Fitting an antibody to a Thoeris anti-defense 2-like protein

This site on the Thoeris anti-defense 2-like domain-containing protein poses a mixed chemical problem. Charged arginines and glutamate lie among small nonpolar residues and glycines, on short strands and loops, so a binder must cover greasy patches while accommodating charges and exposed backbone. Every structure, gain, loss and tie described here comes from computation, not measurement.

Target sequence: MNYGQAIEGMKRGGAARRTVGSLVRIVERGTPLEYIEIVEAGVGRKPYVPTVADQLAEDWQIAQAPVKVVAA

Starting antibody Fv: VH: QVQLVQSGGGLVQPGGSLRVSCAASGFTIGDYILDWVRQAPGKGFEWVGRSRSKKYSFTTEYAASVRGRFTISRHTSEDLLYLELNTVKTEDTAVYFCARIPDPRELFSPALNLLDIWGQGTMVTVSS VL: DIQMTQSPSSVSASVGDRVIITCRASQGIEEDLAWYQQKPGRAPRLLIYDASYLQSGVPSRFSGRGSGTEFTLTINSLQPEDFATYYCQQHYDTKTTFGGGTKVEIK

Backbone model:
């Protein structure tokens, strides 16, 4: 998907990344402090600043469809 | 099968030194960020420190309670992680675990400090 | 530091019971919560990450939910192998912290 589709997917509750890249997500949803953060496992998290390459990319994926636990 | 196998530990006097080792089976330990976490007898867990992977030049970070006394290091040719406990105190008595932070390519998650594989634990007893 | 508070500290239950364990964070942590199982003398085992995602190889009778500051682990139809101590962990902040644990005992 493209960058705009990734943004819309995150608004619906998902996290996003490119095929090779760190994961981004919306935090503080629906508050005045809302922003997009980038997370690098074991290293840190910070505000996401997209590169031109990110904005033009078409290899975006939405992660984190909620795992549905099958009710017995 | 992936696992972490620990060795070392034992009894040490206050002010003494001891080393705990951690080895990987089924993966290359240098490619992963690893934590040391301890559990005092009958207590919960306390994070001790982190060694980042080769990608981050094996940089380290420590909890305030152990900073300046404990050292995390790697043996690059033997694929080992070490925790060296120096100037030990009775409150350092615990089971010490090494644990692995999963590679982002293996887990599609914003987890910063998730620990997916744990070593079996090594008991360190500081006895006055 | 983010304080993690678990309740109850222990629960007595029978095989087949439903067990619910609660974890509360002192500040918002999004969905960045893991659940671990530890048996006496053993290493912890990751059960659930990102509040609700089952780790590979974990039975589907385990489920998690929550967001922000309140989280639950549910064990449906408790099995003999589920008698253990359960810990929550926030994986949100660089300085990770754990709950105090909940011991699940045979009644």
């Amino acid at each position: 998907m493209n960058y705009g589709q990734a943004i819309e997917g995150m608004k619906r509750g998902g996290a996003a990344r490119r095929t090779v890249g760190s994961l981004v997500r919306i935090v503080e949803r629906g508050t005045p402090l809302e922003y997009i953060e980038i997370v690098e496992a074991g290293v840190g998290r910070k505000p996401y600043v997209p590169t031109v390459a990110d904005q033009l990319a078409e290899d975006w994926q939405i992660a984190q469809a909620p795992v549905k636990v099958v009710a017995a | 099968q992936v696992q972490l196998v620990q060795s070392g530990g034992g009894l040490v006097q206050p002010g003494g030194s001891l080393r705990v080792s951690c080895a990987a089976s089924g993966f290359t330990i240098g490619d992963y960020i690893l934590d040391w976490v301890r559990q005092a007898p009958g207590k919960g867990f306390e994070w001790v420190g982190r060694s980042r992977s080769k990608k981050y030049s094996f940089t380290t970070e420590y909890a305030a309670s152990v900073r300046g006394r404990f050292t995390i290091s790697r043996h690059t040719s033997e694929d080992l992680l070490y925790l060296e406990l120096n100037t030990v105190k009775t409150e350092d008595t615990a089971v010490y675990f090494c644990a692995r932070i999963p590679d982002p390519r293996e887990l599609f998650s914003p987890a910063l400090n998730l620990l997916d594989i744990w070593g079996q634990g090594t008991m360190v007893t500081v006895s006055s | 530091d983010i304080q993690m508070t678990q309740s109850p500290s222990s629960v007595s239950a029978s095989v087949g019971d439903r067990v619910i364990i609660t974890c509360r964070a002192s500040q918002g942590i999004e969905e960045d919560l893991a659940w671990y199982q530890q048996k006496p003398g053993r290493a912890p085992r990751l059960l659930i990450y990102d509040a609700s995602y089952l780790q590979s190889g974990v039975p589907s009778r385990f489920s998690g939910r929550g967001s922000g500051t309140e989280f639950t682990l549910t064990i449906n139809s408790l099995q003999p192998e589920d008698f253990a101590t359960y810990y929550c962990q926030q994986h949100y902040d660089t300085k990770t912290t754990f709950g105090g644990g909940t011991k699940v005992e045979i009644k």

H: marks the antibody's heavy chain and L: its light chain, each numbered sequentially; unprefixed residues belong to the target. Each mutant is made from, and compared with, the reference, meaning the best design so far.

What does L:p.Tyr53Arg/L:p.Ser56Asp do to the interaction with the target? In CDR-L2, L:Tyr53 lies against Gln64, Ala65 and Pro66, hydrogen-bonding to the backbone of the first two, while L:Ser56 has no steady contact.

Result: It tightens the predicted interaction, and this mutant becomes the reference. Neither new residue holds a steady target contact, so the contacts do not explain the gain, and neither mutation can be credited alone.

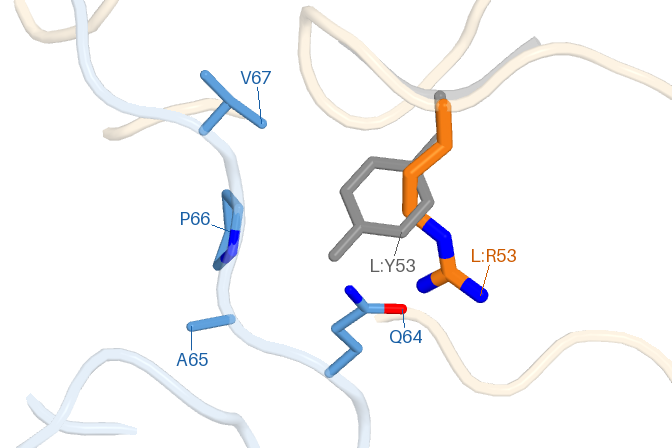
L:p.Tyr53Arg near Gln64, Ala65 and Pro66, with the old side chain gray, the new one orange and target residues blue. Throughout, dashed lines are the polar contacts of just the one model drawn; only those that persist from model to model count as bonds in the text.

How does H:p.Leu34Met/H:p.Pro110Ala affect binding? H:Leu34 in CDR-H1 makes no steady contact, and H:Pro110 in CDR-H3 rests on Leu23 and Arg25.

Result: Unfavourably; predicted binding suffers, and the reference stays. H:Ala110 touches Arg25 and Val39, H:Met34 remains out of contact, and H:Tyr56 loses its hold on Glu40. Removing the proline ring may relax the loop, though either mutation could be responsible.

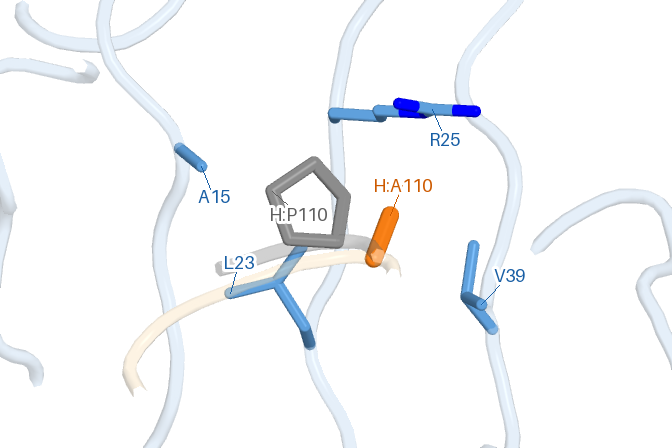
H:p.Pro110Ala beside Leu23, Arg25 and Val39.

What does H:p.Pro110Arg do to affinity? It replaces the same ring, on Leu23 and Arg25, with a long cation.

Result: It lowers predicted affinity. H:Arg110 reaches Pro66 but sits near Arg25, and L:Glu30 loses contact with that target arginine. Like charges meeting without a compensating salt bridge probably add to the cost of losing proline.

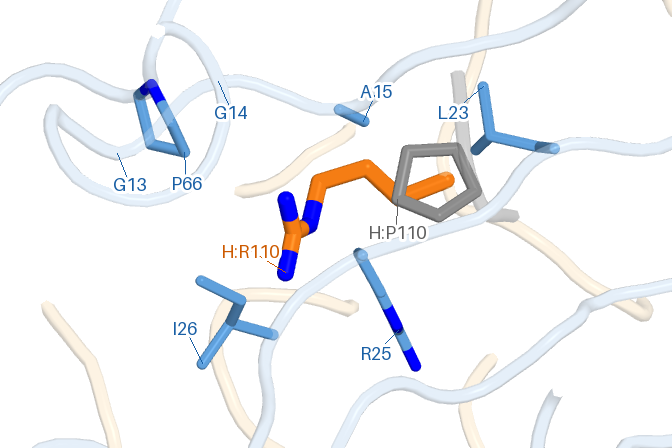
H:p.Pro110Arg near Leu23, Arg25 and Pro66.

How does H:p.Pro110Tyr, which offers Leu23 and Arg25 an aromatic ring in place of proline, fare against the reference?

Result: It fares worse in the prediction. H:Tyr110 keeps both neighbours and adds Ala15 and Pro66, while L:Asp32 gains a salt bridge to Arg45 and L:Tyr92 loses its hydrogen bond there. Wider contact apparently cannot replace proline's restraint on the backbone.

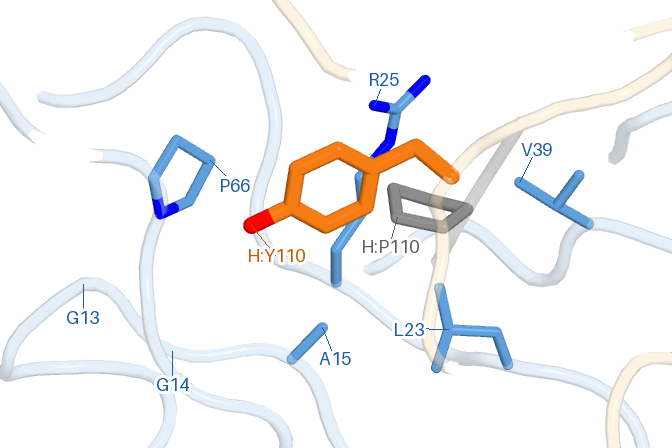
H:p.Pro110Tyr among Ala15, Leu23, Arg25 and Pro66.

What does H:p.Ile33Val/H:p.Lys55Asn/H:p.Arg105Trp do to the interaction? H:Ile33 in CDR-H1 touches Gly42, H:Lys55 in CDR-H2 grazes Glu40, and H:Arg105 in CDR-H3 brushes Arg17 and Val20.

Result: It tightens the modelled interaction, and all three mutations are carried forward. The pose shifts. H:Trp105 spreads over Ala15, Ala16, Arg17, Gln61, Ile62 and Ala63 and hydrogen-bonds to the Ala15 backbone. H:Val33 touches Ala41 and Gly42, H:Asn55 skims Thr19 and Val20, and H:Asp103 gains a salt bridge to Arg17. Swapping a cation near Arg17 for a broad ring plausibly helps, although the three mutations are not separated.

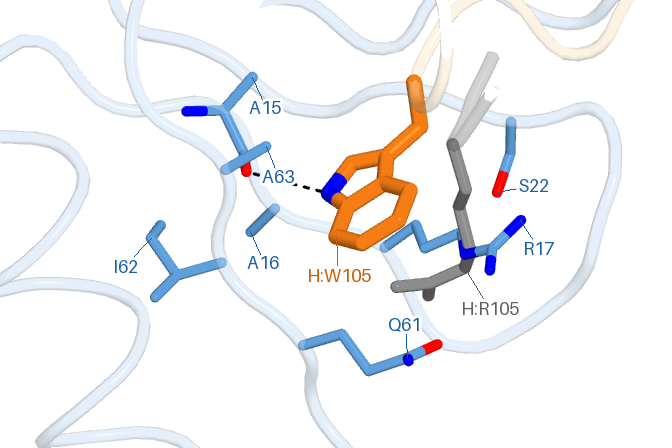
H:p.Arg105Trp by Ala15, Arg17 and Ile62, with the old binder laid onto the new pose.

How does H:p.Pro110Arg affect binding in this shifted pose? H:Pro110 now rests on Arg25, and its backbone hydrogen-bonds to Arg45.

Result: Neutrally; predicted binding is about the same, and the reference keeps proline. H:Arg110 retains the backbone bond, touches Val39 and Arg45, and forms a salt bridge with Glu37. That pairing may offset the lost ring and the repulsion from Arg25 and Arg45.

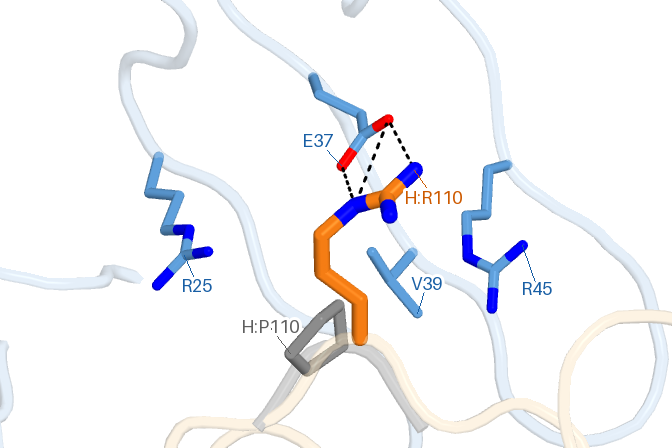
H:p.Pro110Arg among Arg25, Glu37, Val39 and Arg45.

What does H:p.Val33Phe/H:p.Tyr56Lys/L:p.His91Trp do to affinity? H:Val33 sits against Ala41 and Gly42. H:Tyr56 in CDR-H2 hydrogen-bonds to Glu40 and covers it and Val43, while L:His91 in CDR-L3 grazes Arg45.

Result: It lowers predicted affinity sharply. No reliable binding arrangement emerges, so new contacts cannot be assigned. Two bulkier side chains might crowd this stretch of the target just as the tyrosine's support disappears.

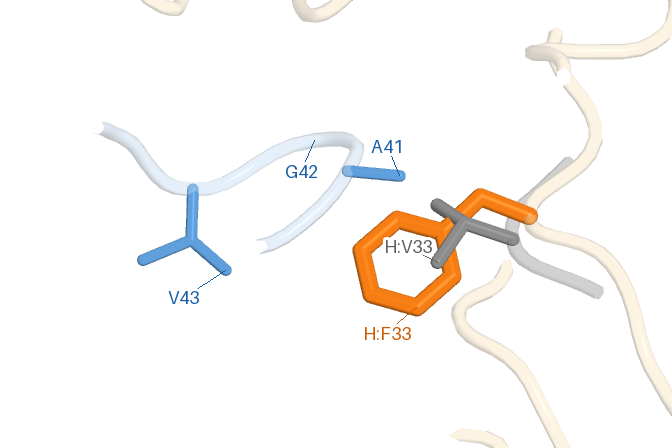
H:p.Val33Phe with Ala41, Gly42 and Val43.

How does H:p.Tyr56Gly/H:p.Pro110Thr compare with the reference? It changes the tyrosine on Glu40 and Val43 and the proline by Arg25 and Arg45.

Result: It is predicted to fare far worse. H:Gly56 has no steady contact, H:Thr110 only skims its neighbours, and H:Trp105 loses its bond to Ala15. Two supports probably weaken together, in unknown shares.

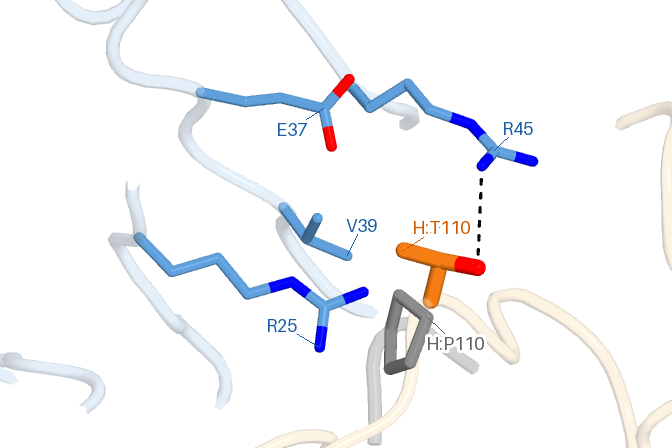
H:p.Pro110Thr near Arg25, Glu37, Val39 and Arg45.

What does H:p.Trp105Glu/H:p.Phe108Asn do to the interaction? H:Trp105 spans Ala15 to Arg17 and Gln61 to Ala63, and its CDR-H3 neighbour H:Phe108 covers Gly14, Ala15 and Ala63 to Pro66.

Result: It greatly loosens the predicted interaction. The pose shifts, H:Glu105 merely brushes Arg17, Val20 and Gly21, and H:Asn108 keeps only Ala63. The H:Asp103 salt bridge also goes. Smaller polar groups seem unable to cover this largely nonpolar surface, even with an acid near Arg17.

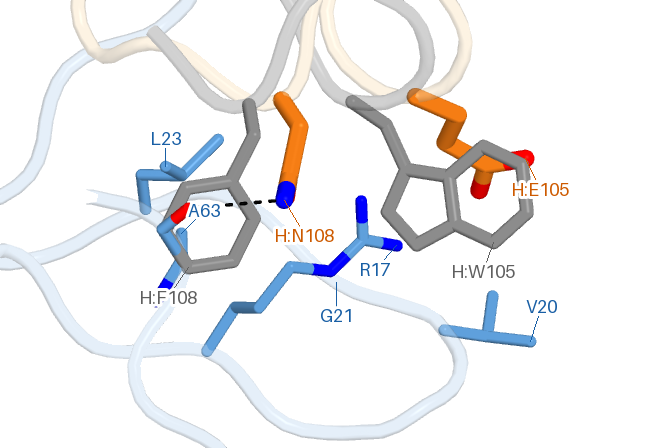
H:p.Trp105Glu/H:p.Phe108Asn near Arg17, Val20 and Ala63, with the old binder laid onto the new pose.

How does H:p.Ala111Val affect binding? H:Ala111 in CDR-H3 makes only glancing contact with Val39.

Result: Favourably; predicted binding improves, and this becomes the reference. H:Val111 only grazes Val39 and Ala41, while H:Pro110 and L:Tyr92 lose their backbone bonds to Arg45. The contacts do not explain the gain; perhaps the branched side chain steadies the loop.

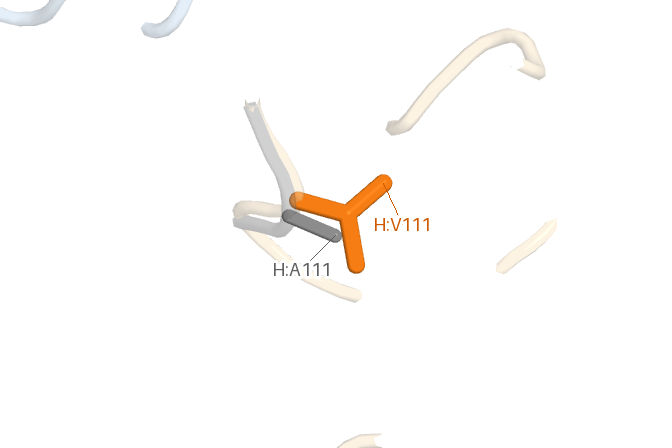
H:p.Ala111Val, with no target residue close enough to be drawn.

What does H:p.Tyr56Val/H:p.Phe108Asn/L:p.Leu54Ile do to affinity? H:Tyr56 holds Glu40 and Val43, H:Phe108 covers the patch around Ala15 and Ala63 to Pro66, and L:Leu54 in CDR-L2 has no steady contact.

Result: It lowers predicted affinity. H:Val56 keeps Val43 but cannot hydrogen-bond to Glu40, H:Asn108 just brushes Pro66 and Val67, and L:Ile54 stays out of contact. Losing two aromatic faces is the likely cost.

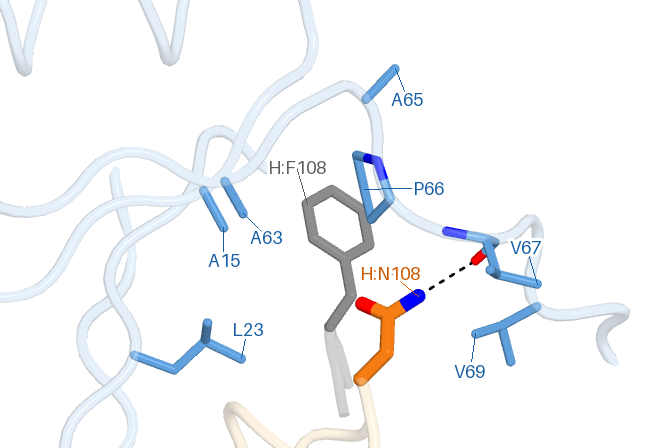
H:p.Phe108Asn near Ala15, Ala63, Pro66 and Val67.

How does H:p.Ile101Tyr/L:p.Arg53Ile/L:p.Thr94His fare against the reference? H:Ile101 in CDR-H3 skims Ala41 and Gly42, L:Arg53 grazes Pro66, and L:Thr94 in CDR-L3 rests on Gly42 and Val43.

Result: It fares far worse in the model. H:Tyr101 presses against Ala41 and Gly42, L:Ile53 brushes Lys68, Val69 and Ala71, and L:His94 holds no steady contact. H:Arg50 and H:Arg52 both lose Gly42, suggesting that added bulk disturbs the fit around this target turn.

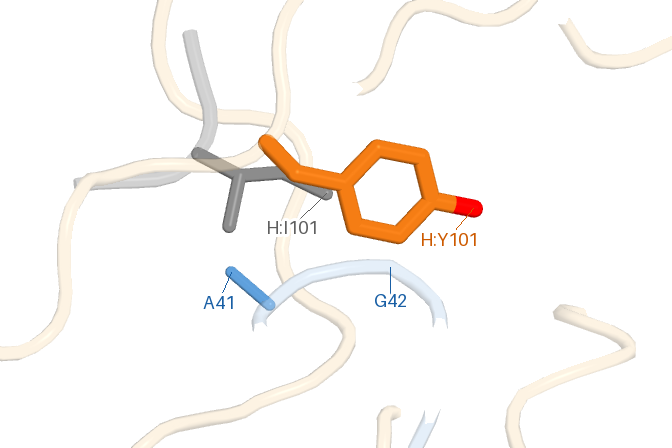
H:p.Ile101Tyr beside Ala41 and Gly42.

What does H:p.Asn55Tyr/H:p.Ser109Val/H:p.Pro110Ile do to the interaction? H:Asn55 now hydrogen-bonds to Thr19, H:Ser109 in CDR-H3 grazes Leu23, and H:Pro110 lies on Arg25, Val39 and Arg45.

Result: It loosens the predicted interaction considerably. H:Tyr55 touches Thr19 and Val20 without the hydrogen bond, H:Val109 has no steady contact, and H:Ile110 meets Leu23, Arg25 and Val39. H:Trp105 loses its Ala15 bond and H:Phe108 leaves Gly14, so the loop may sit less well.

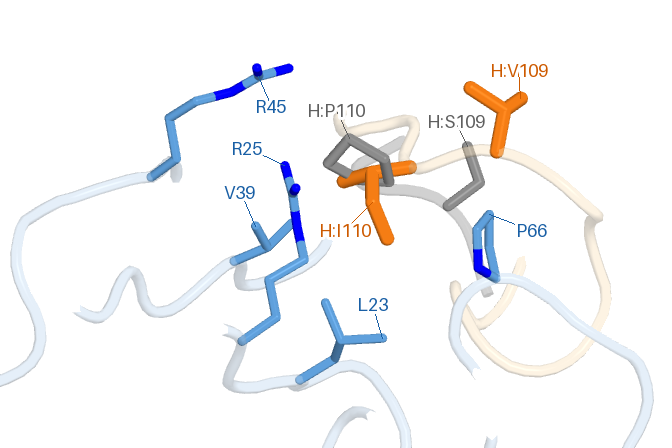
H:p.Ser109Val/H:p.Pro110Ile near Leu23, Arg25 and Val39.

How does L:p.Arg53Gly affect binding? It removes a side chain that only brushes Pro66.

Result: Unfavourably; computed binding suffers. L:Gly53 has no steady contact, and H:Asn55 loses its bond to Thr19. The local contacts explain little, though glycine could make CDR-L2 more flexible.

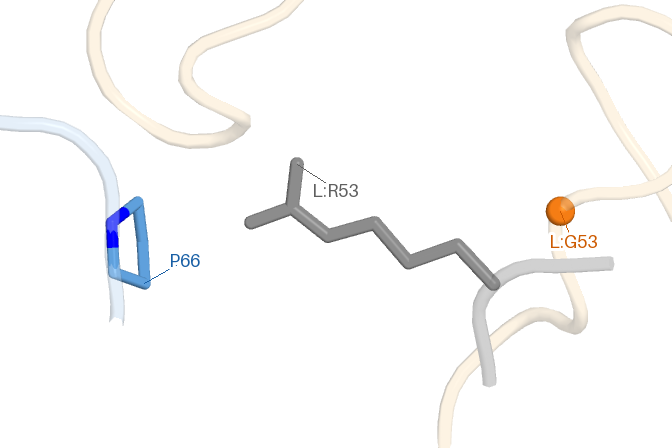
L:p.Arg53Gly near Pro66.

What does H:p.Leu112Phe do to affinity? H:Leu112 in CDR-H3 nestles against Val39 and Gly44 and shares a backbone-to-backbone hydrogen bond with Gly42.

Result: It lowers predicted affinity. H:Phe112 keeps these contacts and adds Arg45, but H:Arg52 loses its bond to Gly42 and H:Pro110 leaves Val39. The larger ring probably nudges its neighbours out of place.

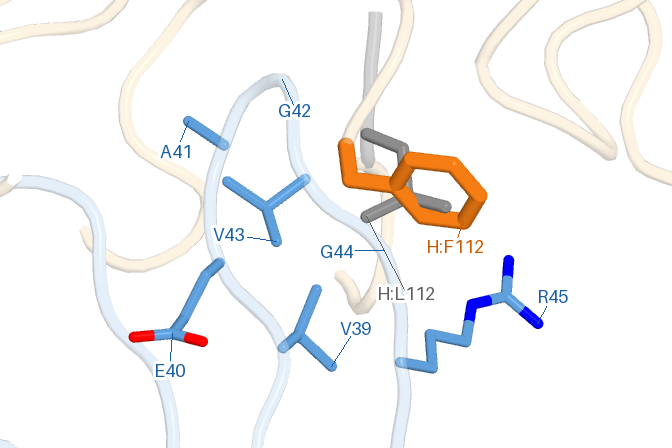
H:p.Leu112Phe by Val39, Gly42, Gly44 and Arg45.

How does H:p.Tyr32Arg/L:p.Thr94Asn compare with the reference? H:Tyr32 in CDR-H1 leans on Val20, and L:Thr94 on Gly42 and Val43.

Result: It is predicted to fare far worse. H:Arg32 still touches Val20, L:Asn94 only skims its partners, and the hydrogen bonds to Thr19 and Ala15 disappear. Both replacements are more polar and may suit these target valines poorly.

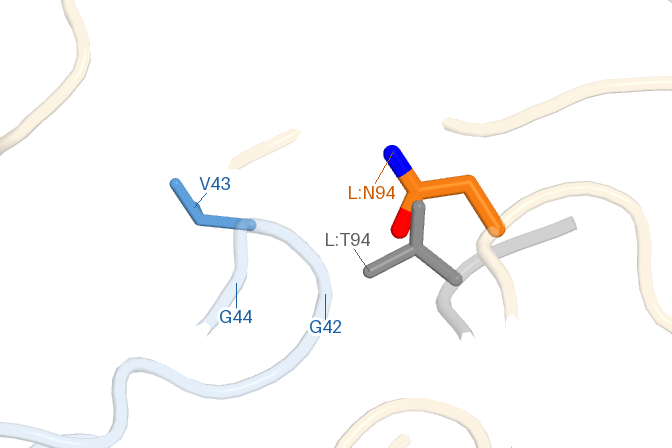
L:p.Thr94Asn beside Gly42, Val43 and Gly44.

What does H:p.Pro110Ser do to the interaction? It puts a small hydroxyl side chain where proline meets Arg25, Val39 and Arg45.

Result: It greatly loosens the modelled interaction. H:Ser110 hydrogen-bonds to Arg25 and, through its backbone, to Arg45, yet H:Tyr32 and H:Asp103 leave Val20 and H:Asn55 loses its Thr19 bond. These distant losses suggest that proline helps position the whole loop.

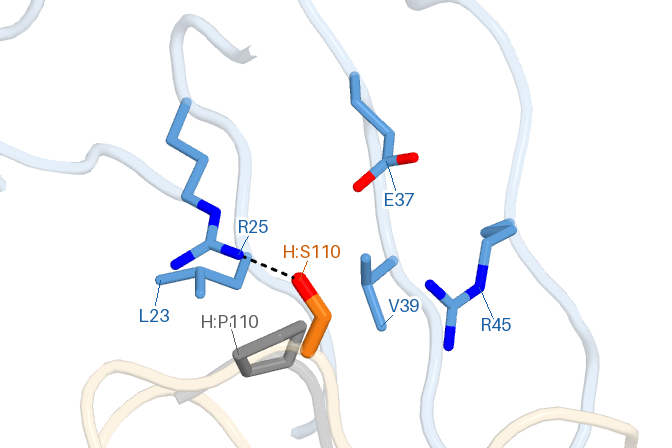
H:p.Pro110Ser among Arg25, Val39 and Arg45.

How does H:p.Pro104Asn affect binding? H:Pro104 in CDR-H3 fits against Gly21, Ser22, Leu23 and Val39.

Result: Very unfavourably; predicted binding suffers badly. H:Asn104 keeps Leu23 and hydrogen-bonds to the Val39 backbone, but the pose shifts and H:Asp31 and H:Tyr32 leave Val20. One polar bond seemingly cannot replace a rigid, snug ring.

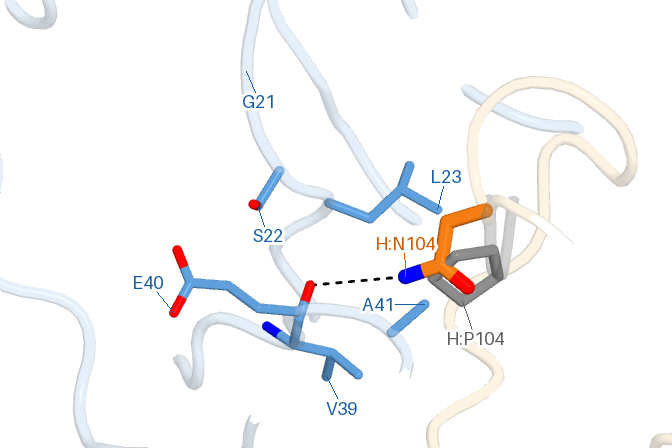
H:p.Pro104Asn near Gly21, Ser22, Leu23 and Val39.

The best design overall carries H:p.Ile33Val/H:p.Lys55Asn/H:p.Arg105Trp/H:p.Ala111Val/L:p.Tyr53Arg/L:p.Ser56Asp. It is predicted to bind far better than the start, with a confidently modelled interface.

Final sequence: VH: QVQLVQSGGGLVQPGGSLRVSCAASGFTIGDYVLDWVRQAPGKGFEWVGRSRSKNYSFTTEYAASVRGRFTISRHTSEDLLYLELNTVKTEDTAVYFCARIPDPWELFSPVLNLLDIWGQGTMVTVSS VL: DIQMTQSPSSVSASVGDRVIITCRASQGIEEDLAWYQQKPGRAPRLLIYDASRLQDGVPSRFSGRGSGTEFTLTINSLQPEDFATYYCQQHYDTKTTFGGGTKVEIK

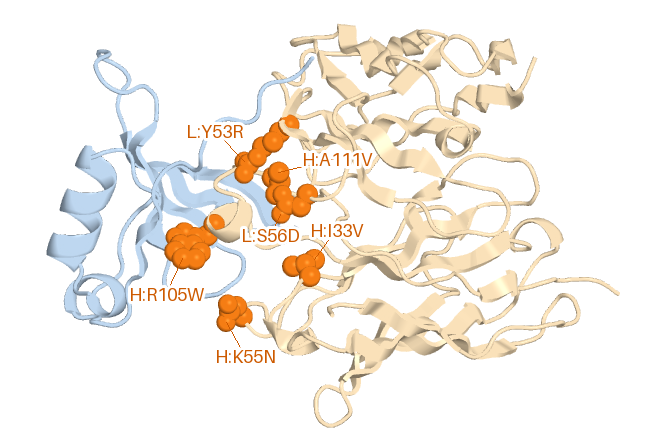
The whole final complex, with the target pale blue, the binder pale orange and side chains that differ from the start as orange spheres.

The predictions favor a binder built around a firmly shaped CDR-H3. Single mutations support proline at H:104 and H:110, valine over alanine at H:111, and leucine over phenylalanine at H:112. Evidence from combined mutations points to aromatic faces: H:Trp105 and H:Phe108 on the patch around Ala15 and Ala63, H:Tyr56 on Glu40 and Val43, and H:Tyr32 on Val20.

In the final model, acids meet the target's arginines, H:Asp103 and H:Glu106 at Arg17 and L:Asp32 at Arg45, while H:Asn55 hydrogen-bonds to Thr19. The Gly42 turn appears to want compact neighbours such as H:Val33 and L:Thr94, with H:Arg52 and H:Leu112 bonding to its backbone. The predictions discourage extra bulk around that turn, a cation near Arg25 without an acidic partner, glycine at L:53, and trading prolines or aromatic rings for small polar groups, even when a new hydrogen bond results.